A minibinder against an enterococcal peptidoglycan amidohydrolase

The target was a peptidoglycan amidohydrolase family protein from an uncultured Enterococcus species, possibly a single domain of the full protein.

Target sequence: MISMDTAIDYMYGLRVKNIRYSMDYSRTGADGTGDCSGTVYAALRKAGASDAGSVVNTDSMHDWLVKNGFRLIAHNKEWTAKRGDIVIFGEKGKSGGVAGHVVIFISNTQIIHCTWKSDSVNGVFIENEVTACPYSMGWYVYRLNQTPSSSQPKVSAQ

Starting binder, 63 residues: DELRREYIEELREYREKNSENGLLHALKQMFINGFTVEDIEEMLVEAGFSEEEREKVEKYLRN

The target site consisted mostly of loops, including Tyr21, Met23, Asp24, Arg27, Asn57, Pro134 and the stretch from Gly96 to Gly100. Strands contributed His101, Trp116 and Lys117, and helical structure contributed Ser136 and Met137. The binder faced this surface with its second and fourth helices and its C-terminus.

All structures were modeled, and every effect on binding is a prediction drawn from them, not a measurement. Each variant was made from and compared with the parent sequence, the best design up to that point. All mutations were in the binder.

Variant 1. Mutating asparagine 63 to isoleucine made the design far more likely to bind, by the model. The terminal asparagine had rested against target Arg27 and hydrogen-bonded to it through the backbone, whereas isoleucine packed against target Met23. Pairing two nonpolar side chains probably outweighed the lost bond. This variant became the parent sequence.

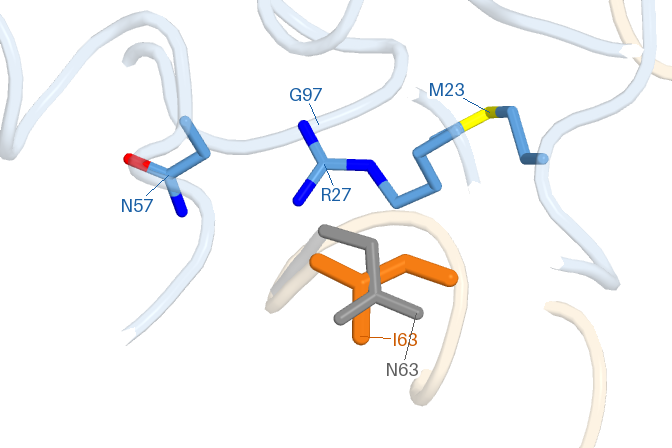
Asparagine 63 (old side chain, gray) to isoleucine (new, orange), with target Met23, Arg27, Asn57 and Gly97 in blue. The close-ups each come from a single predicted structure, whose polar contacts are dashed; the text counts only contacts that most of the models share.

Variant 2. With phenylalanine 31 and leucine 61 both changed to tryptophan, the design scored far below the parent sequence. Both original residues had packed against target Val98, and Phe31 also against Ala99. No reliable binding mode emerged, perhaps because two indole rings crowded this loop.

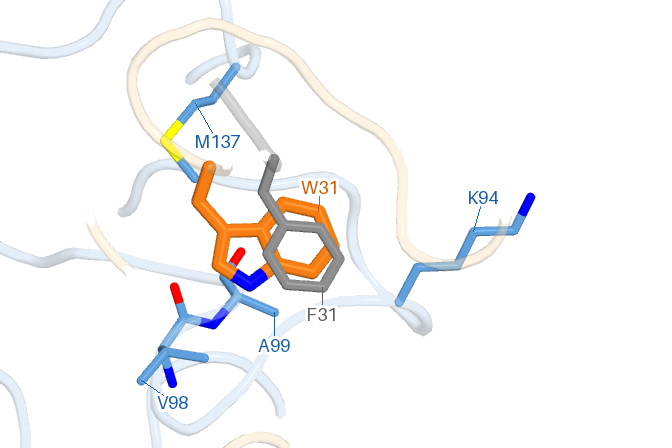
Phenylalanine 31 to tryptophan, with target Lys94, Val98, Ala99 and Met137.

Variant 3. Glutamate 20 to aspartate, combined with leucine 61 to tyrosine, was far inferior by the score. The complex could not be modeled with confidence. Position 20 had lain near target Asp24 and remained acidic, while the leucine against target Val98 gave way to a larger, more polar ring that may have fitted poorly.

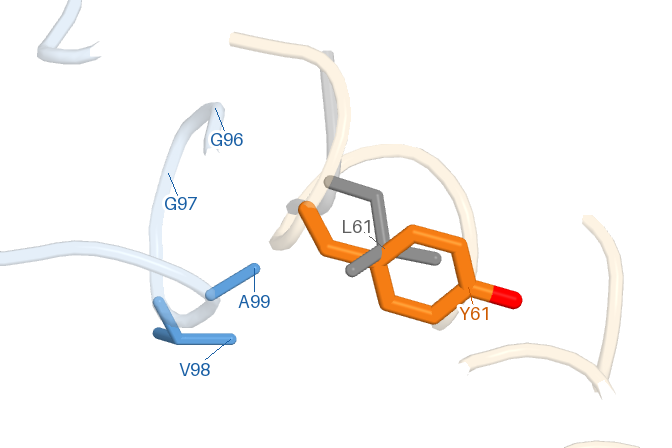
Leucine 61 to tyrosine, with target Gly96, Gly97, Val98 and Ala99.

Variant 4. Asparagine 21 to histidine, phenylalanine 31 to isoleucine and tyrosine 60 to methionine left the design much less likely to bind, by the model. Binder Asn21 had hydrogen-bonded to the backbone of target Tyr21, and binder Tyr60 to target Asp24. Methionine lacks the hydroxyl for such a bond, but with the placement uncertain, no single mutation could be blamed.

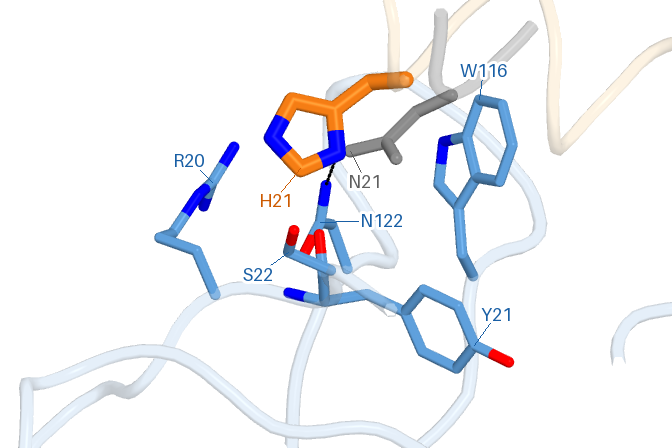
Asparagine 21 to histidine, with target Tyr21, Trp116 and neighboring residues.

Variant 5. Changing leucine 27 to glutamine and tyrosine 60 to tryptophan gave a design that scored far below its parent, with no dependable docked structure. Glutamine put a polar group where leucine had touched target Val98. Tryptophan, although aromatic, may have been unable to reproduce tyrosine's fit against target Met23 and Asp24.

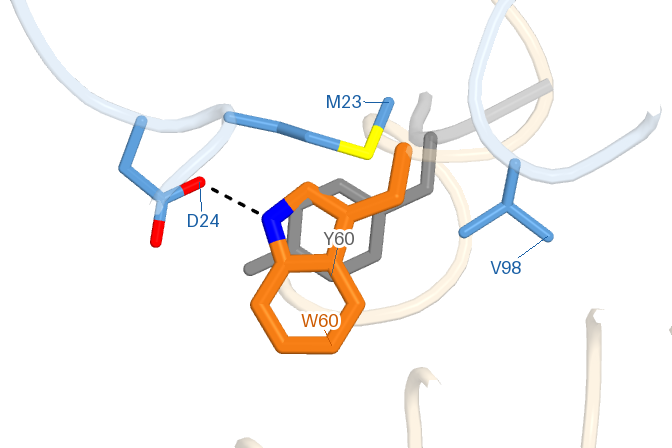
Tyrosine 60 to tryptophan, with target Met23, Asp24 and Val98.

Variant 6. The pairing of histidine 25 to tryptophan and isoleucine 32 to aspartate was greatly inferior by the score, and its orientation on the target was unresolved. His25 had packed against target Trp116 and hydrogen-bonded to its backbone, and Ile32 had covered target Pro134 and Met137. Extra bulk at the first site or a charge on the nonpolar second could explain the loss.

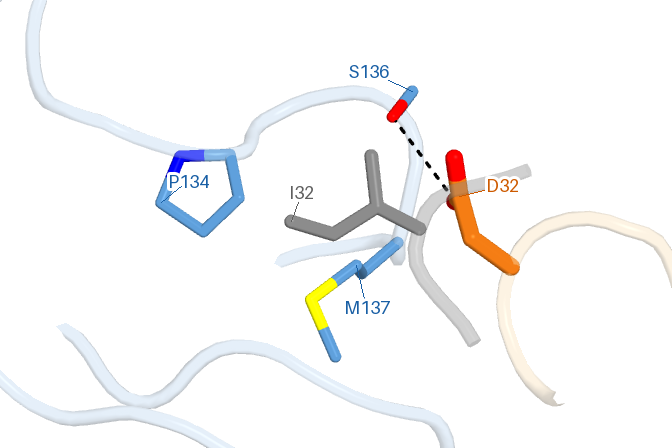
Isoleucine 32 to aspartate, with target Pro134, Ser136 and Met137.

Variant 7. Leucine 27 to glutamate, phenylalanine 31 to methionine and isoleucine 63 to valine together scored far below the parent sequence. Glu27 only grazed target Val98, Met31 kept only target Ala99, and Val63 lay against target Gly96 and Gly97 instead of Met23. Binder Leu24 also left Met23, and Arg62 lost its backbone bond to target Asn57. Thinner nonpolar packing was a plausible cause.

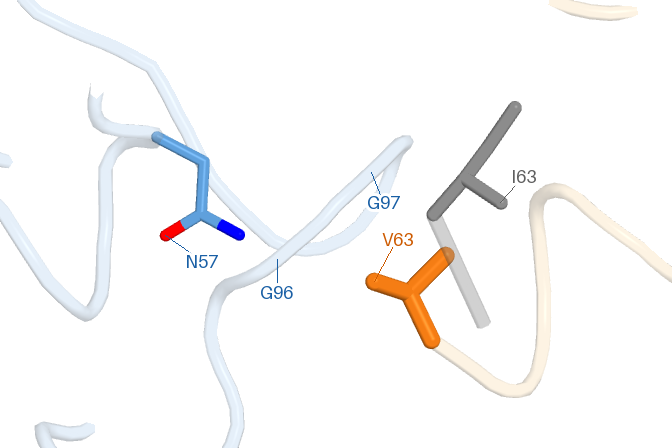
Isoleucine 63 to valine, with the old binder superposed on the new pose beside target Asn57, Gly96 and Gly97.

Variant 8. Leucine 27 to valine, glutamate 55 to arginine and leucine 61 to methionine made the design more likely to bind, by the model. Val27 still packed against target Val98, Met61 only brushed target Gly96 to Val98, and position 55 made no lasting contact before or after. Binder Lys59 lost its salt bridge to target Asp24. These contacts did not explain the gain. All three mutations entered the parent sequence.

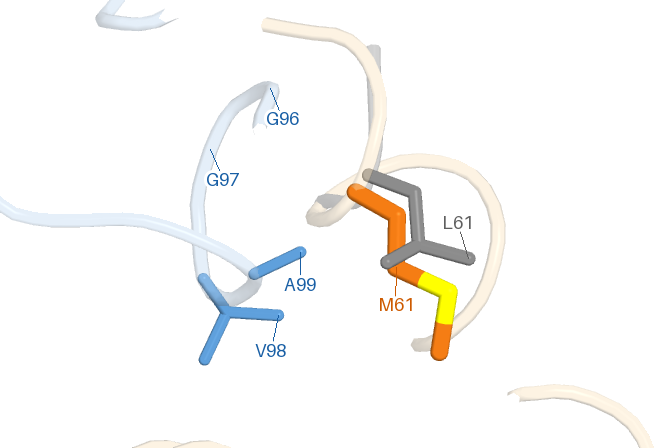
Leucine 61 to methionine, with target Gly96, Gly97, Val98 and Ala99.

Variant 9. A design carrying isoleucine 32 to methionine, arginine 62 to lysine and isoleucine 63 to valine was far inferior by the score. Met32 retained target Pro134 and Met137, but the backbone bonds from positions 32, 62 and 63 to target Ser136, Asn57 and Gly97, respectively, disappeared. Val63 and binder Leu24 no longer packed against target Met23, nor binder Val27 against target Val98, suggesting a general loosening.

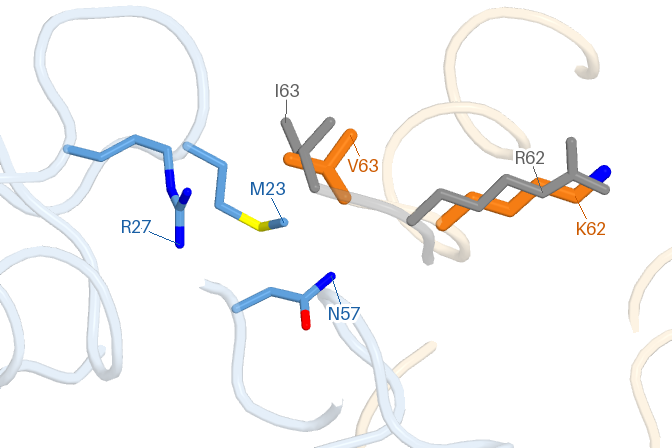
Isoleucine 63 to valine and arginine 62 to lysine, with target Met23, Arg27 and Asn57.

Variant 10. After mutation of lysine 28 to glutamate and methionine 61 to phenylalanine, the design was far less likely to bind, by the model, and had no credible placement. Lys28 had lain along target Val98 and hydrogen-bonded to His101 and the Gly100 backbone. A carboxylate cannot donate such bonds, although the new ring at 61 may also have contributed.

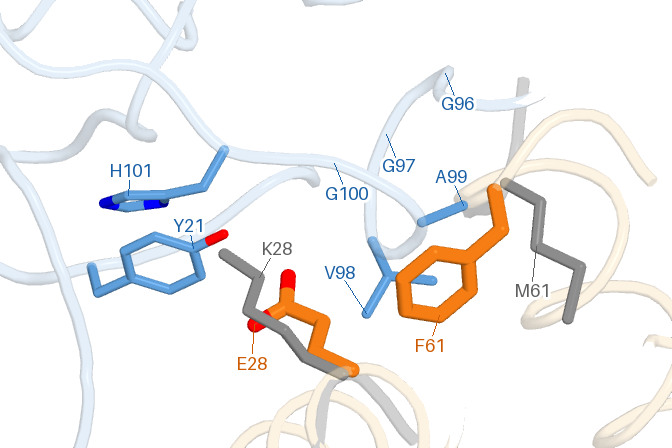
Lysine 28 to glutamate and methionine 61 to phenylalanine, superposed on the earlier pose beside target Tyr21 and Gly96 to His101.

Variant 11. Asparagine 21 to valine, leucine 24 to methionine and isoleucine 63 to aspartate scored far below the parent sequence, leaving the interface undefined. Valine lacked the amide available for bonding to target Tyr21, methionine reshaped a contact with target Met23 and Val98, and aspartate replaced another nonpolar partner of Met23 with a charge. Any of these could have mattered.

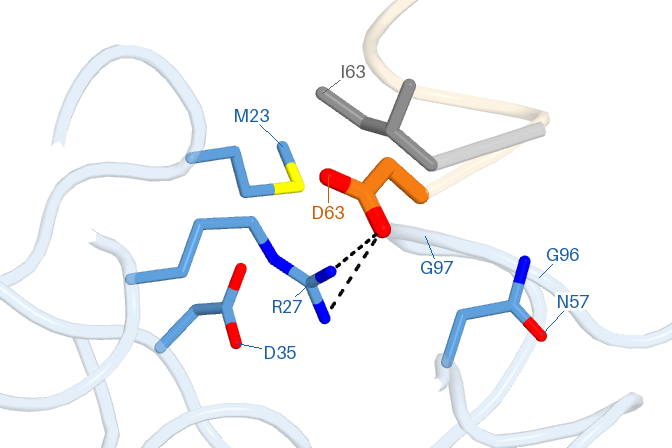
Isoleucine 63 to aspartate, with target Met23, Arg27, Asp35, Asn57, Gly96 and Gly97.

Variant 12. Glutamate 20 to aspartate, on its own, was inferior by the score. The shorter acid no longer sat close to the like-charged target Asp24, but it formed no steady contact, and binder His25 lost its packing against target Lys117. Aspartate's weaker helix-forming tendency may have unsettled the second helix.

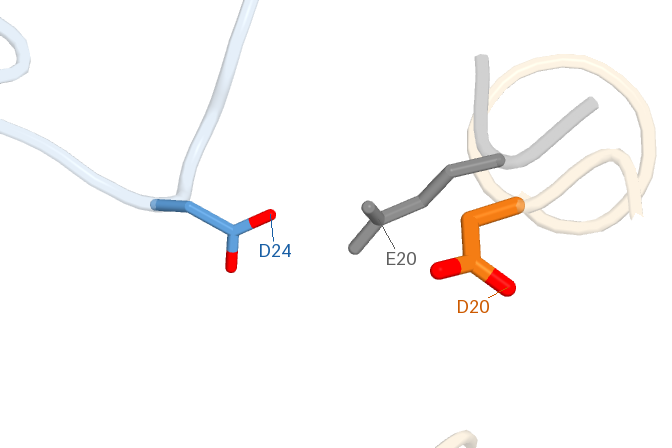
Glutamate 20 to aspartate, with target Asp24.

Variant 13. With methionine 61 mutated to serine, the design scored below its parent. Both residues only skimmed target Gly96 to Val98, and the variant even gained packing of binder Lys28 against target His101 and of Ile63 against target Arg27. The contacts therefore did not account for the decline; serine may have supported the fourth helix less well.

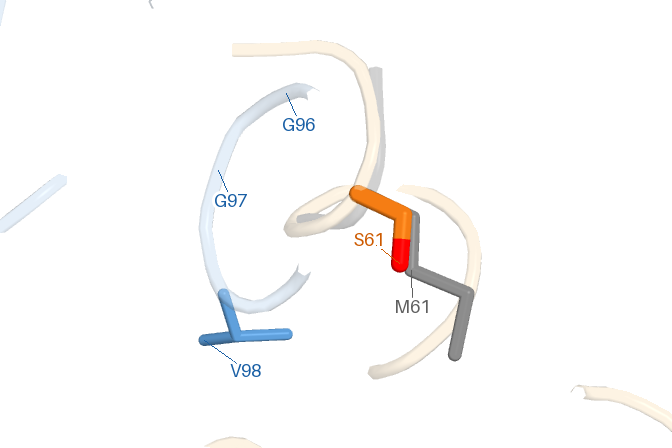
Methionine 61 to serine, with target Gly96, Gly97 and Val98.

Variant 14. Combining asparagine 21 to glutamate, lysine 28 to glutamate and isoleucine 63 to threonine made binding far less likely, by the model. No trustworthy complex resulted. Two acids replaced hydrogen-bond donors that had faced the backbone of target Tyr21 and Gly100, and threonine offered target Met23 less nonpolar surface, so several contacts probably suffered together.

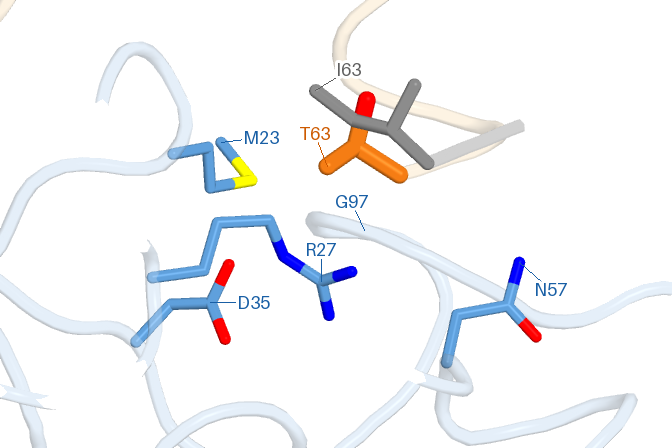
Isoleucine 63 to threonine, with target Met23, Arg27, Asp35, Asn57 and Gly97.

Variant 15. Asparagine 21 to histidine, lysine 28 to arginine and isoleucine 63 to glutamine proved far inferior by the score, without a well-defined binding mode. Histidine and arginine can donate hydrogen bonds, but may not have matched the geometry required at target Tyr21, Gly100 and His101. Glutamine also replaced a nonpolar partner of target Met23 with a polar one.

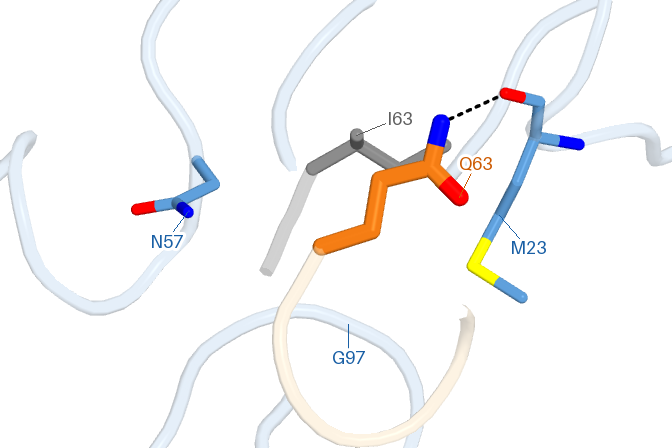
Isoleucine 63 to glutamine, with target Met23, Asn57 and Gly97.

Variant 16. Lysine 28 to arginine with tyrosine 60 to leucine scored far below the parent sequence, and the model could not settle on a pose. Arginine preserved the charge but brought a broader tip to target Gly100 and His101, while leucine had no hydroxyl for target Asp24. The two effects could not be separated.

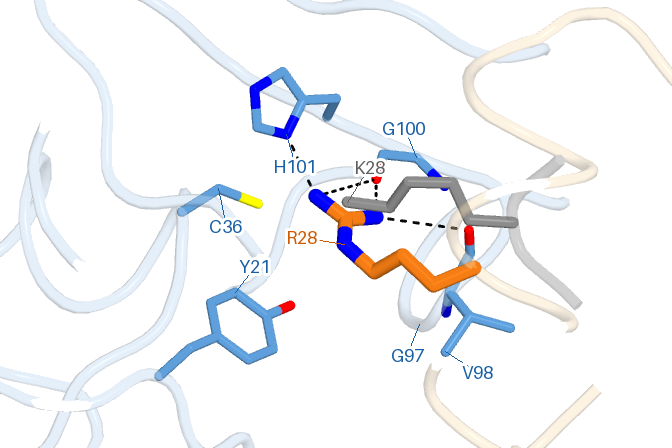
Lysine 28 to arginine, with target Tyr21, Val98, Gly100, His101 and neighboring residues.

Variant 17. Glycine 22 to alanine, arginine 62 to alanine and isoleucine 63 to leucine yielded a design much less likely to bind, by the model. Ala22 packed against target Trp116, which glycine had scarcely reached. Ala62 kept the backbone bond to target Asn57, and Leu63 kept both the target Met23 contact and the Gly97 bond. The contacts left this large drop unexplained.

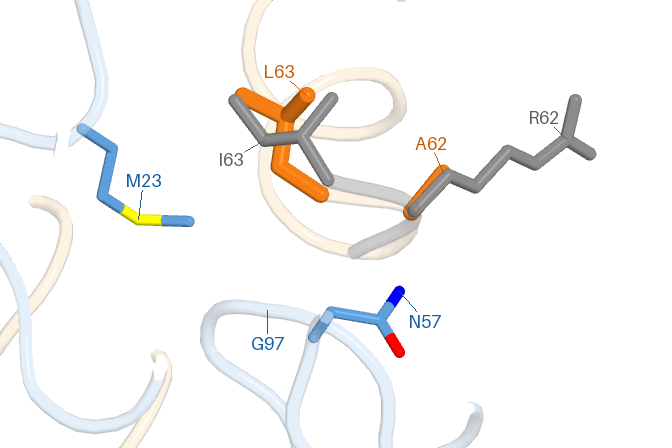
Isoleucine 63 to leucine and arginine 62 to alanine, with target Met23, Asn57 and Gly97.

Variant 18. Glutamate 20 to lysine, together with alanine 26 to valine, was superior by the score. Lys20 formed a salt bridge with target Asp24 in place of a like-charge pairing, while position 26 remained without steady contact. Binder Lys28 gained packing against target His101 and Ile63 against target Arg27, although binder Leu24 lost target Met23. Charge reversal was the likelier cause, but was not tested alone. Both mutations joined the parent sequence.

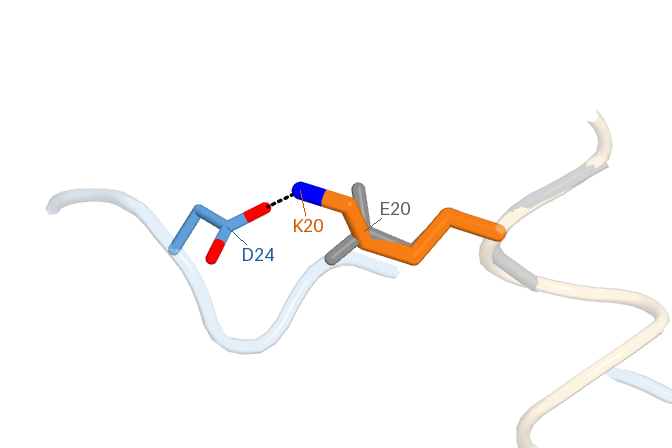
Glutamate 20 to lysine, with target Asp24.

Variant 19. Mutating leucine 24 to valine and isoleucine 63 to glutamate gave a design that scored far below its parent. Val24 kept target Val98 and added Tyr21 and Met23, and binder Tyr14, Asn21 and Met61 also gained packing. Glu63, however, lost its packing against target Met23 and Arg27 and its bond to Gly97. Binder Arg62 lost its bond to target Asn57, and Lys28 its packing against target His101. The loosened C-terminus probably outweighed the gains.

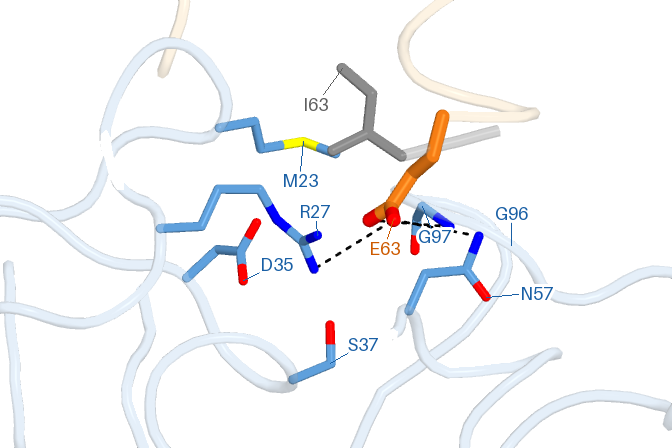
Isoleucine 63 to glutamate, with target Met23, Arg27, Asn57, Gly97 and neighboring residues.

The best design overall was variant 18, which carried Lys20, Val26, Val27, Arg55, Met61 and Ile63. It scored far above the starting binder, and its interface was predicted with confidence.

Final sequence: DELRREYIEELREYREKNSKNGLLHVVKQMFINGFTVEDIEEMLVEAGFSEEERRKVEKYMRI

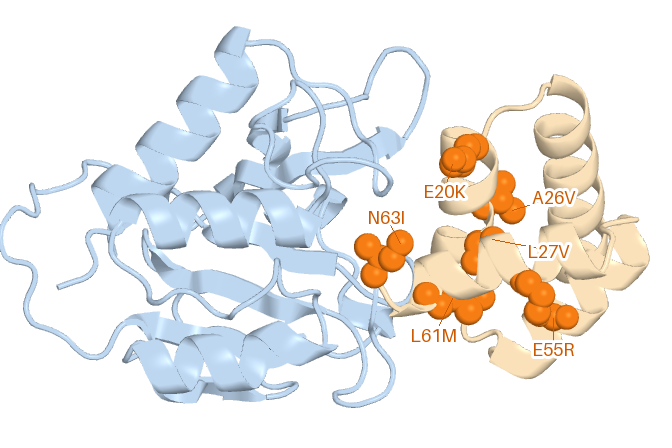
The final complex, with the target pale blue, the binder pale orange and side chains that differ from the start as orange spheres.

For this target, the predictions favored nonpolar packing around Val98 and Met23, framed by well-placed polar contacts. Binder Leu24, Phe31 and the aliphatic stem of Lys28 covered target Val98, and Ile32 covered target Pro134 and Met137. Isoleucine at 63, against target Met23, was the only mutation shown to help on its own. The favored polar partners were binder Asn21 for the target Tyr21 backbone, His25 for target Trp116, Lys28 for target Gly100 and His101, and Tyr60 and Lys20 for target Asp24. Backbone bonds from binder positions 60, 62 and 63 secured the C-terminal end.

The predictions disfavored aspartate at binder position 20 and serine at 61, each tested singly. They also argued against aromatic rings at 61, acids at 28 or 32, and replacing Asn21, Lys28, Phe31, Tyr60 or Ile63 even with similar residues, although that evidence came only from combined mutations.